The target is a metallophosphoesterase from Lachnospiraceae.

Target sequence: MNFYIADMHFGHKNVIRYDNRPFDSIEEMDKAMITLWNETVGDNDVVYILGDFSWYKEEKTAFILGCLKGHKVLIRGNHDHISPKVARHFERICEYAEIKDGEEKVVMSHYPMPFWNGQHRNSIHLYGHVHNSHQYNYCLSIEKELRQLQDIPMRMFNVGCMMTYMNYMPRTLNEILESKGGTEDGQK

Starting minibinder: MAERVAGSDPEEVFRAFFRRNVPGSAGKGDGAALLDRVRTDDPETLAILAELRALLDMLEDADSPEGRRRIFRAQLKIILSPRYRRLFRRPR

Predicted complex (target, then binder):
């Protein structure tokens, strides 16, 4: 089964405040996200990580990856430092991916794109990077404008872990689609 | 509801519950039906069911950031509890 998540920011002190994450410390956040992942993901499942995974050095990052169940694919963000110790935990590392998930075509990148391959045939774009910020609100505004003015299918979804529908755990495509897909406002 | 979801196995039902009954999910109305599928006399499983039904009541506050924070933290307290962890220590 395929799962998706972005922007976990393991070990990032300031992200708790920036995203208003419901944790009192880095230690609580990291433990909670590892636990929630392992409650959801089985050993034979595949998790697509759409970037900005960890702020730790390579040893701690590799340790966390070893604690996480399932096969892992990294869609790189700007802050993903890939050493040999970290790389061995990923089945694949790339900056862009297209997959089939059930009947859906899924187009993945760390950054949101307003246009993507197969969009006119209702392909789905998953992205991260913008968190729940004002940049996310711009993404929602652009999406609305393109849908209205251009009559373009805009099936794009933020899979950052801090999205309410993500709940700090990997989610399946169906779970993401059922969440009303990115209708939540970012921070103002 | 007609589709194969977790059966009557408490572990499968509880996992499905947490995946479908988070703040902002469309599955708020389905949580009670999921929990009703569990048929057990086990006191620890019954205690977890009571905690999850209380969590469903809290989902009424999911529209505010403060409410979502309380719900998420209540969810974590259940998942991290020794009672709950005993159900998930079995190999998979």
């Amino acid at each position: 089964m395929n799962f998706y998540i972005a922007d976990m920011h393991f070990g990032h002190k300031n992200v708790i405040r920036y995203d208003n994450r419901p944790f009192d410390s880095i230690e609580e956040m990291d433990k909670a996200m590892i636990t929630l992942w392992n409650e959801t993901v089985g050993d034979n499942d595949v998790v697509y990580i759409l970037g900005d995974f960890s702020w730790y050095k390579e040893e701690k990052t590799a340790f966390i990856l070893g604690c996480l169940k399932g096969h892992k694919v990294l869609i790189r963000g700007n802050h993903d430092h890939i050493s040999p110790k970290v790389a061995r935990h990923f089945e694949r590392i790339c900056e862009y991916a297209e997959i089939k998930d059930g009947e859906e075509k899924v187009v993945m990148s760390h950054y949101p794109m307003p246009f993507w391959n197969g969009q006119h045939r209702n392909s789905i774009h998953l992205y991260g990077h913008v968190h729940n910020s004002h940049q996310y609100n711009y993404c929602l505004s652009i999406e609305k404008e393109l849908r209205q003015l251009q009559d373009i299918p805009m099936r794009m979804f933020n899979v950052g872990c801090m999205m309410t529908y993500m709940n700090y755990m990997p989610r399946t495509l169906n779970e993401i689609l059922e969440s009303k897909g990115g209708t939540e406002d970012g921070q103002k | 509801m007609a589709e194969r979801v977790a059966g009557s196995d408490p572990e499968e039902v509880f996992r499905a519950f947490f995946r479908r009954n988070v703040p902002g999910s469309a599955g708020k109305g389905d949580g009670a039906a999921l929990l009703d599928r569990v048929r057990t006399d086990d006191p620890e499983t019954l205690a977890i069911l009571a905690e999850l039904r209380a969590l469903l009541d809290m989902l009424e506050d999911a529209d505010s950031p403060e409410g979502r924070r309380r719900i998420f933290r209540a969810q974590l307290k259940i998942i991290l509890s020794p009672r709950y962890r005993r159900l998930f220590r079995r190999p998979r």

All structures and changes in binding described here were predicted by computation, not measured.

The first variant put serine in place of the binder's Gly24, tryptophan in place of Phe72 and asparagine in place of Arg85. Gly24 had grazed the target, Phe72 had nestled among target Pro22, Phe23, Leu36, Asn167 and Tyr168, and Arg85 had paired with target Glu39. The swaps were predicted to weaken binding greatly. No reliable complex emerged, so crowding by tryptophan and loss of the salt bridge were only suspects.

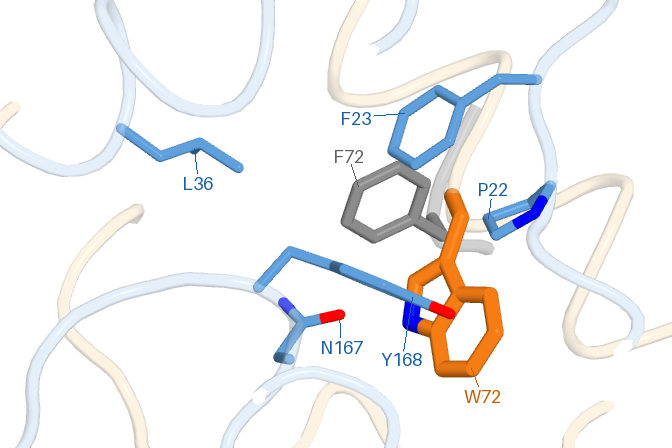
Tryptophan (new, orange) in place of Phe72 (old, gray), with target Pro22, Phe23, Leu36, Asn167 and Tyr168 (blue). Throughout, dashed lines are the polar contacts of just the one model drawn; some don't hold up in repeat predictions, and the text doesn't count them.

Next came lysine in place of the binder's Arg19, tyrosine in place of Arg73 and tryptophan in place of Tyr84. Arg19 had formed a salt bridge with target Glu175 and a backbone hydrogen bond to Arg171, Arg73 had bridged target Asp24 and Glu28, and Tyr84 had brushed Glu39. This variant came out far behind the starting design in the prediction. Its placement was uncertain, but tyrosine could not have supplied the charge those acids probably favored.

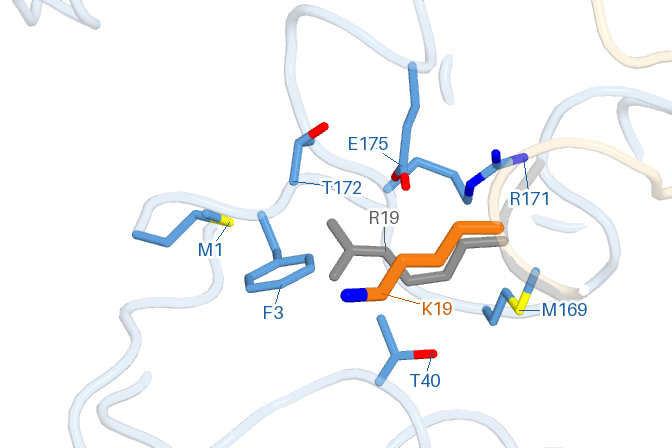
Lysine in place of Arg19, overlaid on the earlier pose, near target Thr40, Arg171 and Glu175.

The binder then received arginine in place of Val22, isoleucine in place of Leu76 and glutamate in place of Leu80. These had rested against target Asn167, Ala32 and Leu36, and Thr35, respectively. The combination was predicted to strengthen binding and became the best design so far. Glu80 paired with target Lys31, Ile76 added Thr35 to its packing, and Arg22 hydrogen-bonded to the Tyr165 backbone, though near the like charge of Arg171. The binder also shifted, bringing its Phe18 against target Glu39 and giving up some hydrogen bonds from helix 4. The new charge pair and packing plausibly helped, but no swap was isolated.

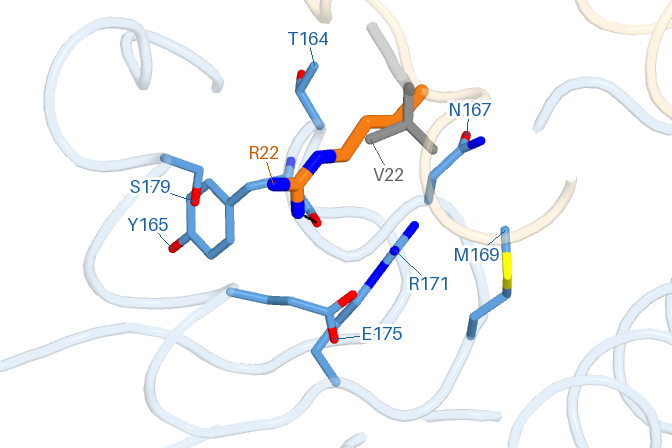
Arginine in place of Val22, near target Tyr165, Asn167 and Arg171.

On that background, alanine went in place of the binder's Phe18, which had leaned on target Glu39, and arginine in place of Ile76, which had covered target Ala32, Thr35 and Leu36. The result was expected to be a much weaker binder. It found no dependable position, perhaps because a long, charged side chain suited that largely nonpolar patch poorly.

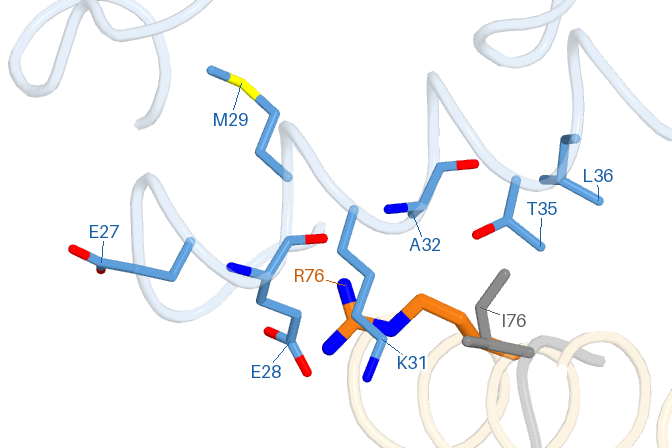
Arginine in place of Ile76, overlaid on the earlier pose, near target Ala32, Thr35 and Leu36.

Another variant had lysine in place of both Phe18 and Arg19, and asparagine in place of Ile79. On the target, Phe18 had touched Glu39, Arg19 had held Thr40, Arg171 and Glu175, and Ile79 had lain across Thr35 and Glu39. These swaps were predicted to destabilize the complex severely. No trustworthy arrangement remained, and the loss of hydrophobic packing was one possible cause.

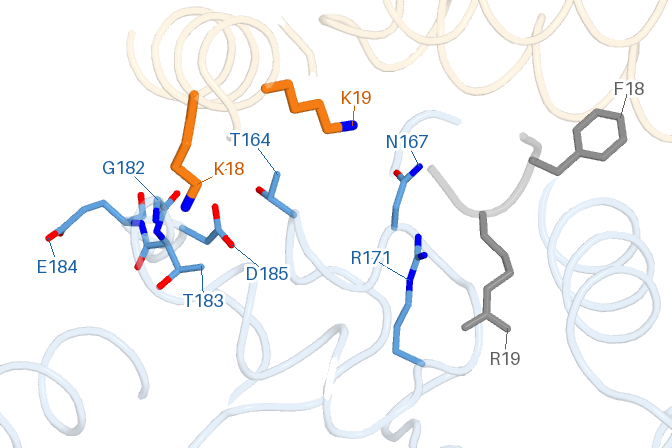
Lysines in place of Phe18 and Arg19, overlaid on the earlier pose, with target Thr164, Asn167 and Arg171.

Lysine was then tried in place of both Arg69 and Gln75 in the binder's helix 4. Arg69 had lain against target Pro22 and Phe23 and paired with Asp24, while Gln75 had skimmed Leu36. The pair was expected to enhance affinity and was carried forward. Lys69 kept the salt bridge, and Lys75 made only glancing contact with target Asn167. The binder's Asn21 moved onto target Tyr165 and Arg171, but other hydrogen bonds disappeared, so the contacts did not clearly explain the gain.

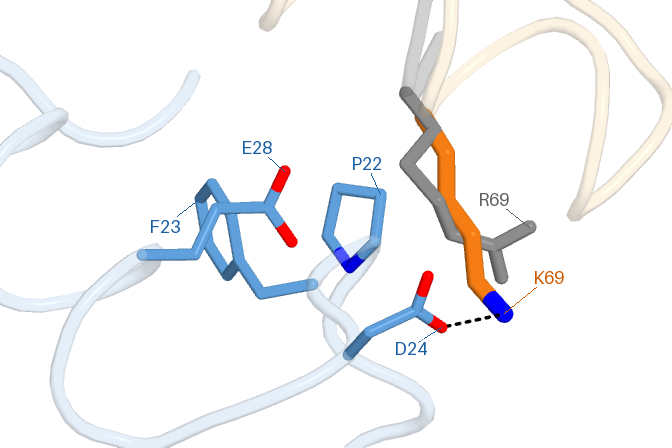
Lysine in place of Arg69, near target Pro22, Phe23 and Asp24.

The next swaps were isoleucine in place of Arg19, glutamate in place of Lys69 and threonine in place of Ile76. The old residues had paired with target Glu175, paired with Asp24 and covered the Leu36 patch, respectively. Against the best design so far, the variant came out far behind in the prediction. It could not be placed with confidence, probably because neither salt bridge could survive.

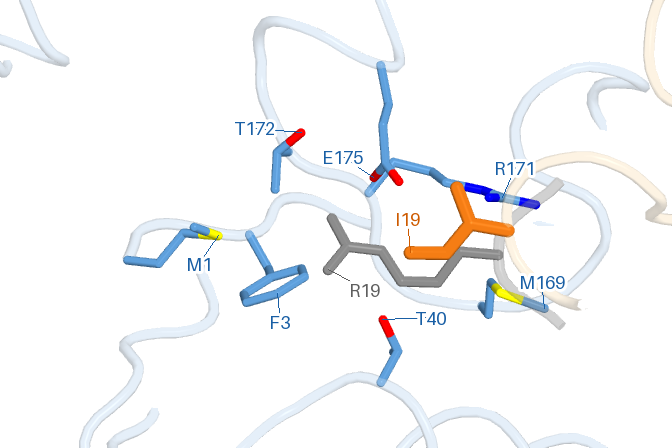
Isoleucine in place of Arg19, overlaid on the earlier pose, near target Thr40, Arg171 and Glu175.

The same binder positions, facing target Glu175, Asp24 and Leu36, then took lysine in place of Arg19, methionine in place of Lys69 and glutamine in place of Ile76. This was predicted to weaken binding sharply. The binder sat differently: Met69 took over the target's Ala32, Thr35 and Leu36, Gln76 moved to Met169, and Lys19 drifted toward the target's C-terminal tail. The original anchors apparently no longer held it in register.

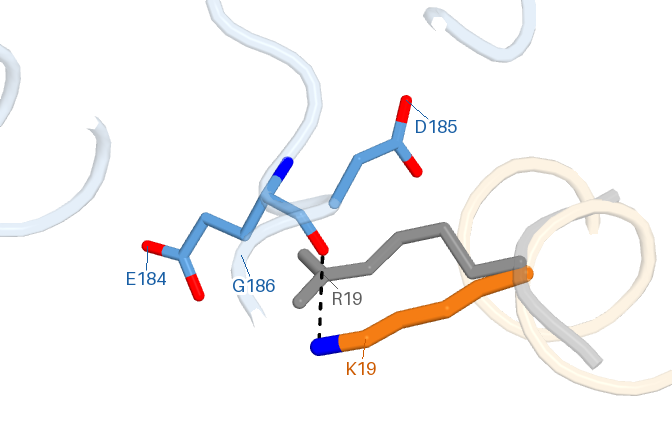
Lysine in place of Arg19, with the old binder overlaid on the new pose, near target Glu184, Asp185 and Gly186.

Then came glutamine in place of Arg15, asparagine in place of Arg19 and leucine in place of Ile76. Arg15 had hydrogen-bonded to the target's Glu39 backbone, Arg19 had paired with Glu175, and Ile76 had covered the Leu36 patch. A large reduction in affinity was expected. Gln15 and Leu76 preserved their predecessors' contacts, and Asn19 hydrogen-bonded to target Thr40 and Arg171. The missing Glu175 salt bridge was therefore the likeliest cause.

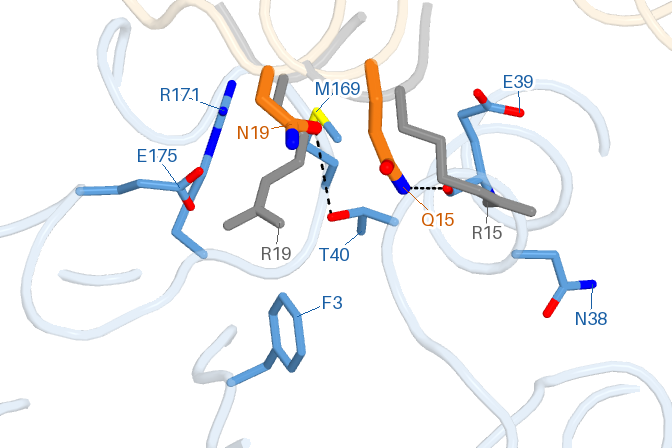
Glutamine in place of Arg15 and asparagine in place of Arg19, near target Glu39, Thr40, Arg171 and Glu175.

In helix 4, the binder was given alanine in place of Arg68, glutamate in place of Lys69 and lysine in place of Arg73. Arg68 had touched target Pro22, Lys69 had paired with Asp24, and Arg73 with both Asp24 and Glu28. The variant was expected to be a far weaker binder. Lys73 kept its salt bridges, but Ala68 lost contact, Glu69 sat beside target Asp24, and the binder slid. Repulsion between those acids probably contributed.

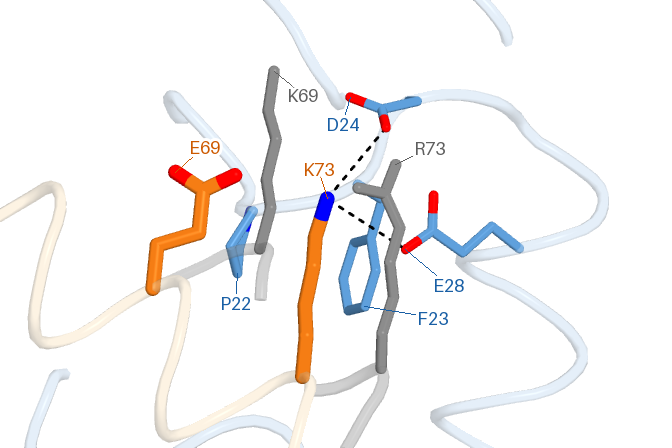
Glutamate in place of Lys69 and lysine in place of Arg73, near target Pro22, Asp24 and Glu28.

Tyrosine was next put in place of each of Arg15, Arg68 and Ile79. These had met the target at the Glu39 backbone, at Pro22, and at Thr35 and Glu39, respectively. The prediction put this variant far behind. With no credible complex to inspect, a poor fit for the rings, perhaps in Ile79's space, remained a guess.

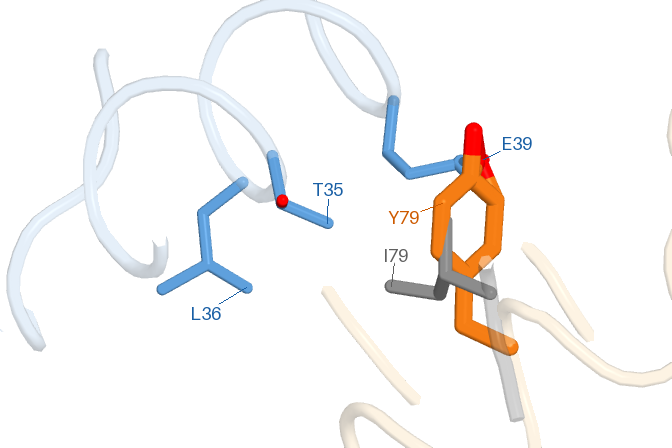
Tyrosine in place of Ile79, near target Thr35, Leu36 and Glu39.

Another set comprised tryptophan in place of Arg15, histidine in place of Phe72 and glutamate in place of Ile76. Arg15 had bonded to the target's Glu39 backbone, while Phe72 and Ile76 had flanked target Leu36. The set was predicted to destabilize the complex greatly. The binding mode was unresolved, but polar groups at the hydrophobic center would likely have been costly to bury.

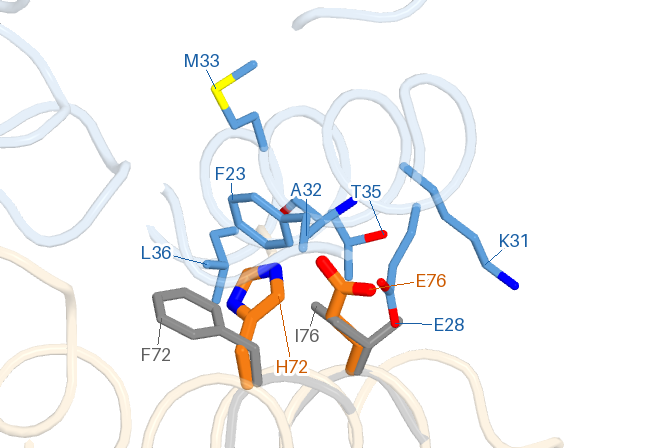
Histidine in place of Phe72 and glutamate in place of Ile76, overlaid on the earlier pose, near target Phe23, Ala32, Thr35 and Leu36.

The binder then took aspartate in place of both Arg20 and Asn21 in its loop, and tyrosine in place of Arg68. Arg20 had grazed target Arg171, Asn21 had hydrogen-bonded to the Tyr165 backbone, and Arg68 had touched Pro22. This was expected to reduce affinity. Tyr68 stayed on target Pro22 and added a hydrogen bond to Asn167, but both aspartates largely disengaged. The binder's Arg22 took over at target Tyr165, close to the positive Arg171, which may have been a poor exchange.

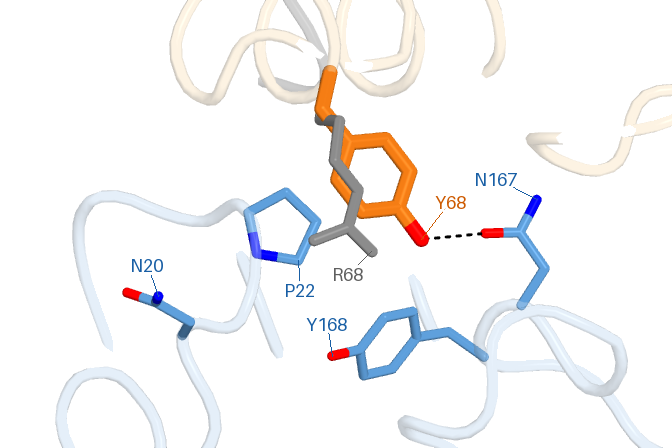
Tyrosine in place of Arg68, near target Pro22, Asn167 and Tyr168.

Phenylalanine in place of Arg15 was combined with leucine in place of Arg20. The former arginine had bonded to the target's Glu39 backbone, and the latter had brushed Arg171. Predicted binding was essentially unchanged, and the swaps were not kept. Phe15 settled against target Thr40, Leu20 remained marginal, and the binder's Arg92 picked up the Glu39 backbone, suggesting that neither arginine was essential.

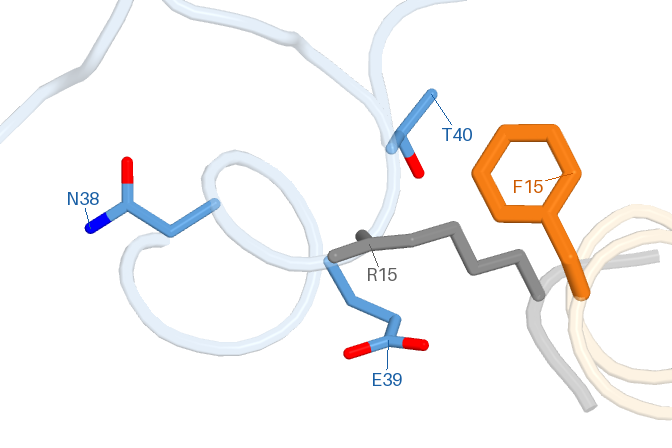
Phenylalanine in place of Arg15, near target Asn38, Glu39 and Thr40.

Next were glutamate in place of Arg19, lysine in place of Arg68 and glycine in place of Lys69, whose target partners had included Glu175, Pro22 and Asp24, respectively. The variant was expected to be a much weaker binder. No convincing complex formed; Glu19 would presumably have repelled target Glu175, while glycine removed a salt bridge and could have loosened the helix.

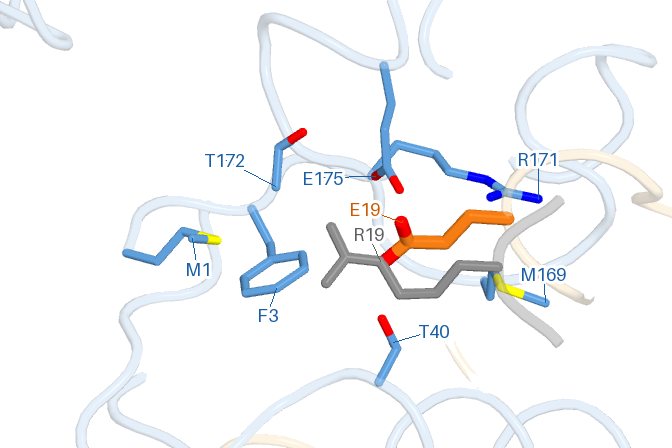
Glutamate in place of Arg19, overlaid on the earlier pose, near target Thr40, Arg171 and Glu175.

Methionine then went in place of both Lys69, the partner of target Asp24, and Ile76, which had covered target Ala32, Thr35 and Leu36. The pair was predicted to weaken binding substantially. Met76 reached the same patch, but Met69 retained only target Pro22, and the binder's Phe18, Arg19 and Arg68 lost some packing. This pointed to the charge at position 69, although methionine's flexibility at 76 may also have mattered.

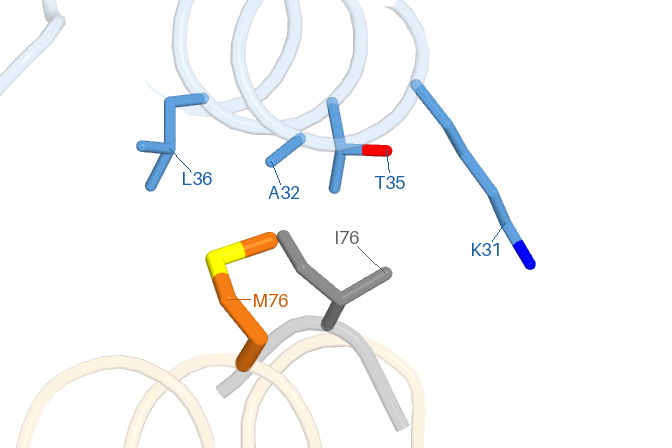
Methionine in place of Ile76, near target Ala32, Thr35 and Leu36.

A further variant had serine in place of Asn21, tryptophan in place of Phe72 and histidine in place of Arg73. On the target, Asn21 had bonded to Tyr165, Phe72 had sat between Pro22 and Leu36, and Arg73 had bridged Asp24 and Glu28. It came out far behind in the prediction. Trp72 kept its neighbors and reached target Ala32, but Ser21 nearly lost contact and His73 offered only a hydrogen bond to target Glu28. The lost salt bridges may have outweighed any extra packing.

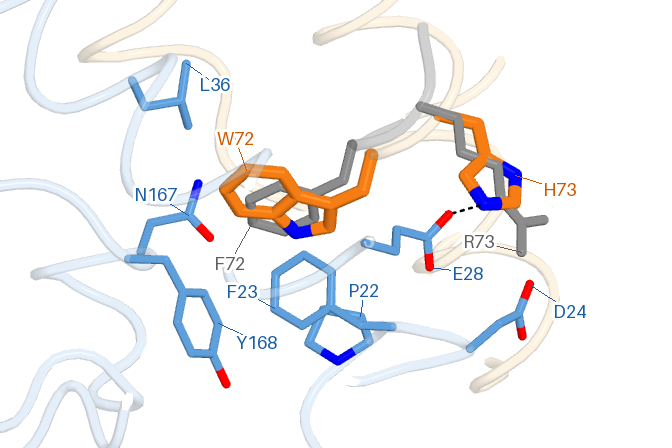
Tryptophan in place of Phe72 and histidine in place of Arg73, near target Pro22, Asp24, Glu28 and Leu36.

The binder also received isoleucine in place of Leu55, leucine in place of Pro65 and arginine in place of Lys69. Neither Leu55 nor Pro65 had touched the target consistently, while Lys69 had paired with target Asp24. These swaps were predicted to stabilize the complex and were kept. Leu65 reached target Pro22, Arg69 maintained the salt bridge, and Ile55 stayed out of contact. The binder's Asn21 switched to the target's Thr164 backbone, and Arg15 gained a bond to that of Thr40. Leucine's added packing was a plausible contributor, since an earlier gain had accompanied the opposite swap at position 69.

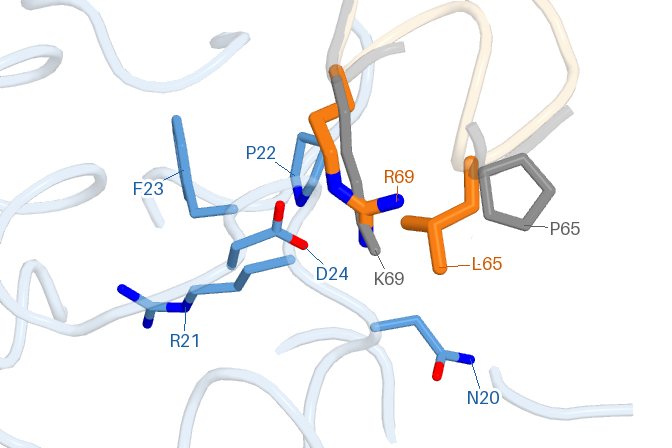
Leucine in place of Pro65 and arginine in place of Lys69, near target Pro22, Phe23 and Asp24.

That variant was the best overall and came out far ahead of the start in the prediction, with a confidently modelled interface. It differed from the start by Arg22, Ile55, Leu65, Lys75, Ile76 and Glu80.

Final sequence: MAERVAGSDPEEVFRAFFRRNRPGSAGKGDGAALLDRVRTDDPETLAILAELRAILDMLEDADSLEGRRRIFRAKIKIIESPRYRRLFRRPR

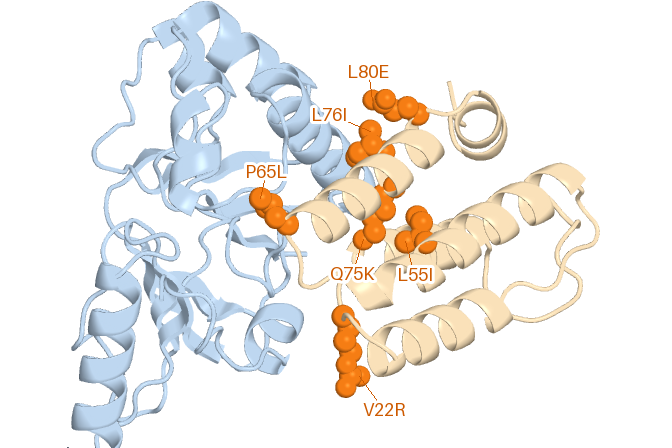
The final complex, with the target in pale blue, the binder in pale orange and side chains that differ from the start as orange spheres.

For this target, the predictions favored a hydrophobic center on the binder's helix 4: phenylalanine at 72 against target Pro22, Phe23, Leu36 and Tyr168, isoleucine at 76 over Ala32, Thr35 and Leu36, and isoleucine at 79 beside Thr35 and Glu39. Around it they favored complementary charges, with arginine at 19 for target Glu175, arginine or lysine at 69 for Asp24, arginine at 73 for Asp24 and Glu28, and glutamate at 80 for Lys31. Leucine at 65 and a hydrogen-bonding asparagine at 21 rounded out the preferred interface, while positions 15 and 20 appeared more tolerant. The modelled results argued against polar residues in the center, neutral or acidic residues at 19, 69 and 73, and even lysine at 19. Because every variant combined swaps, each preference remained an inference.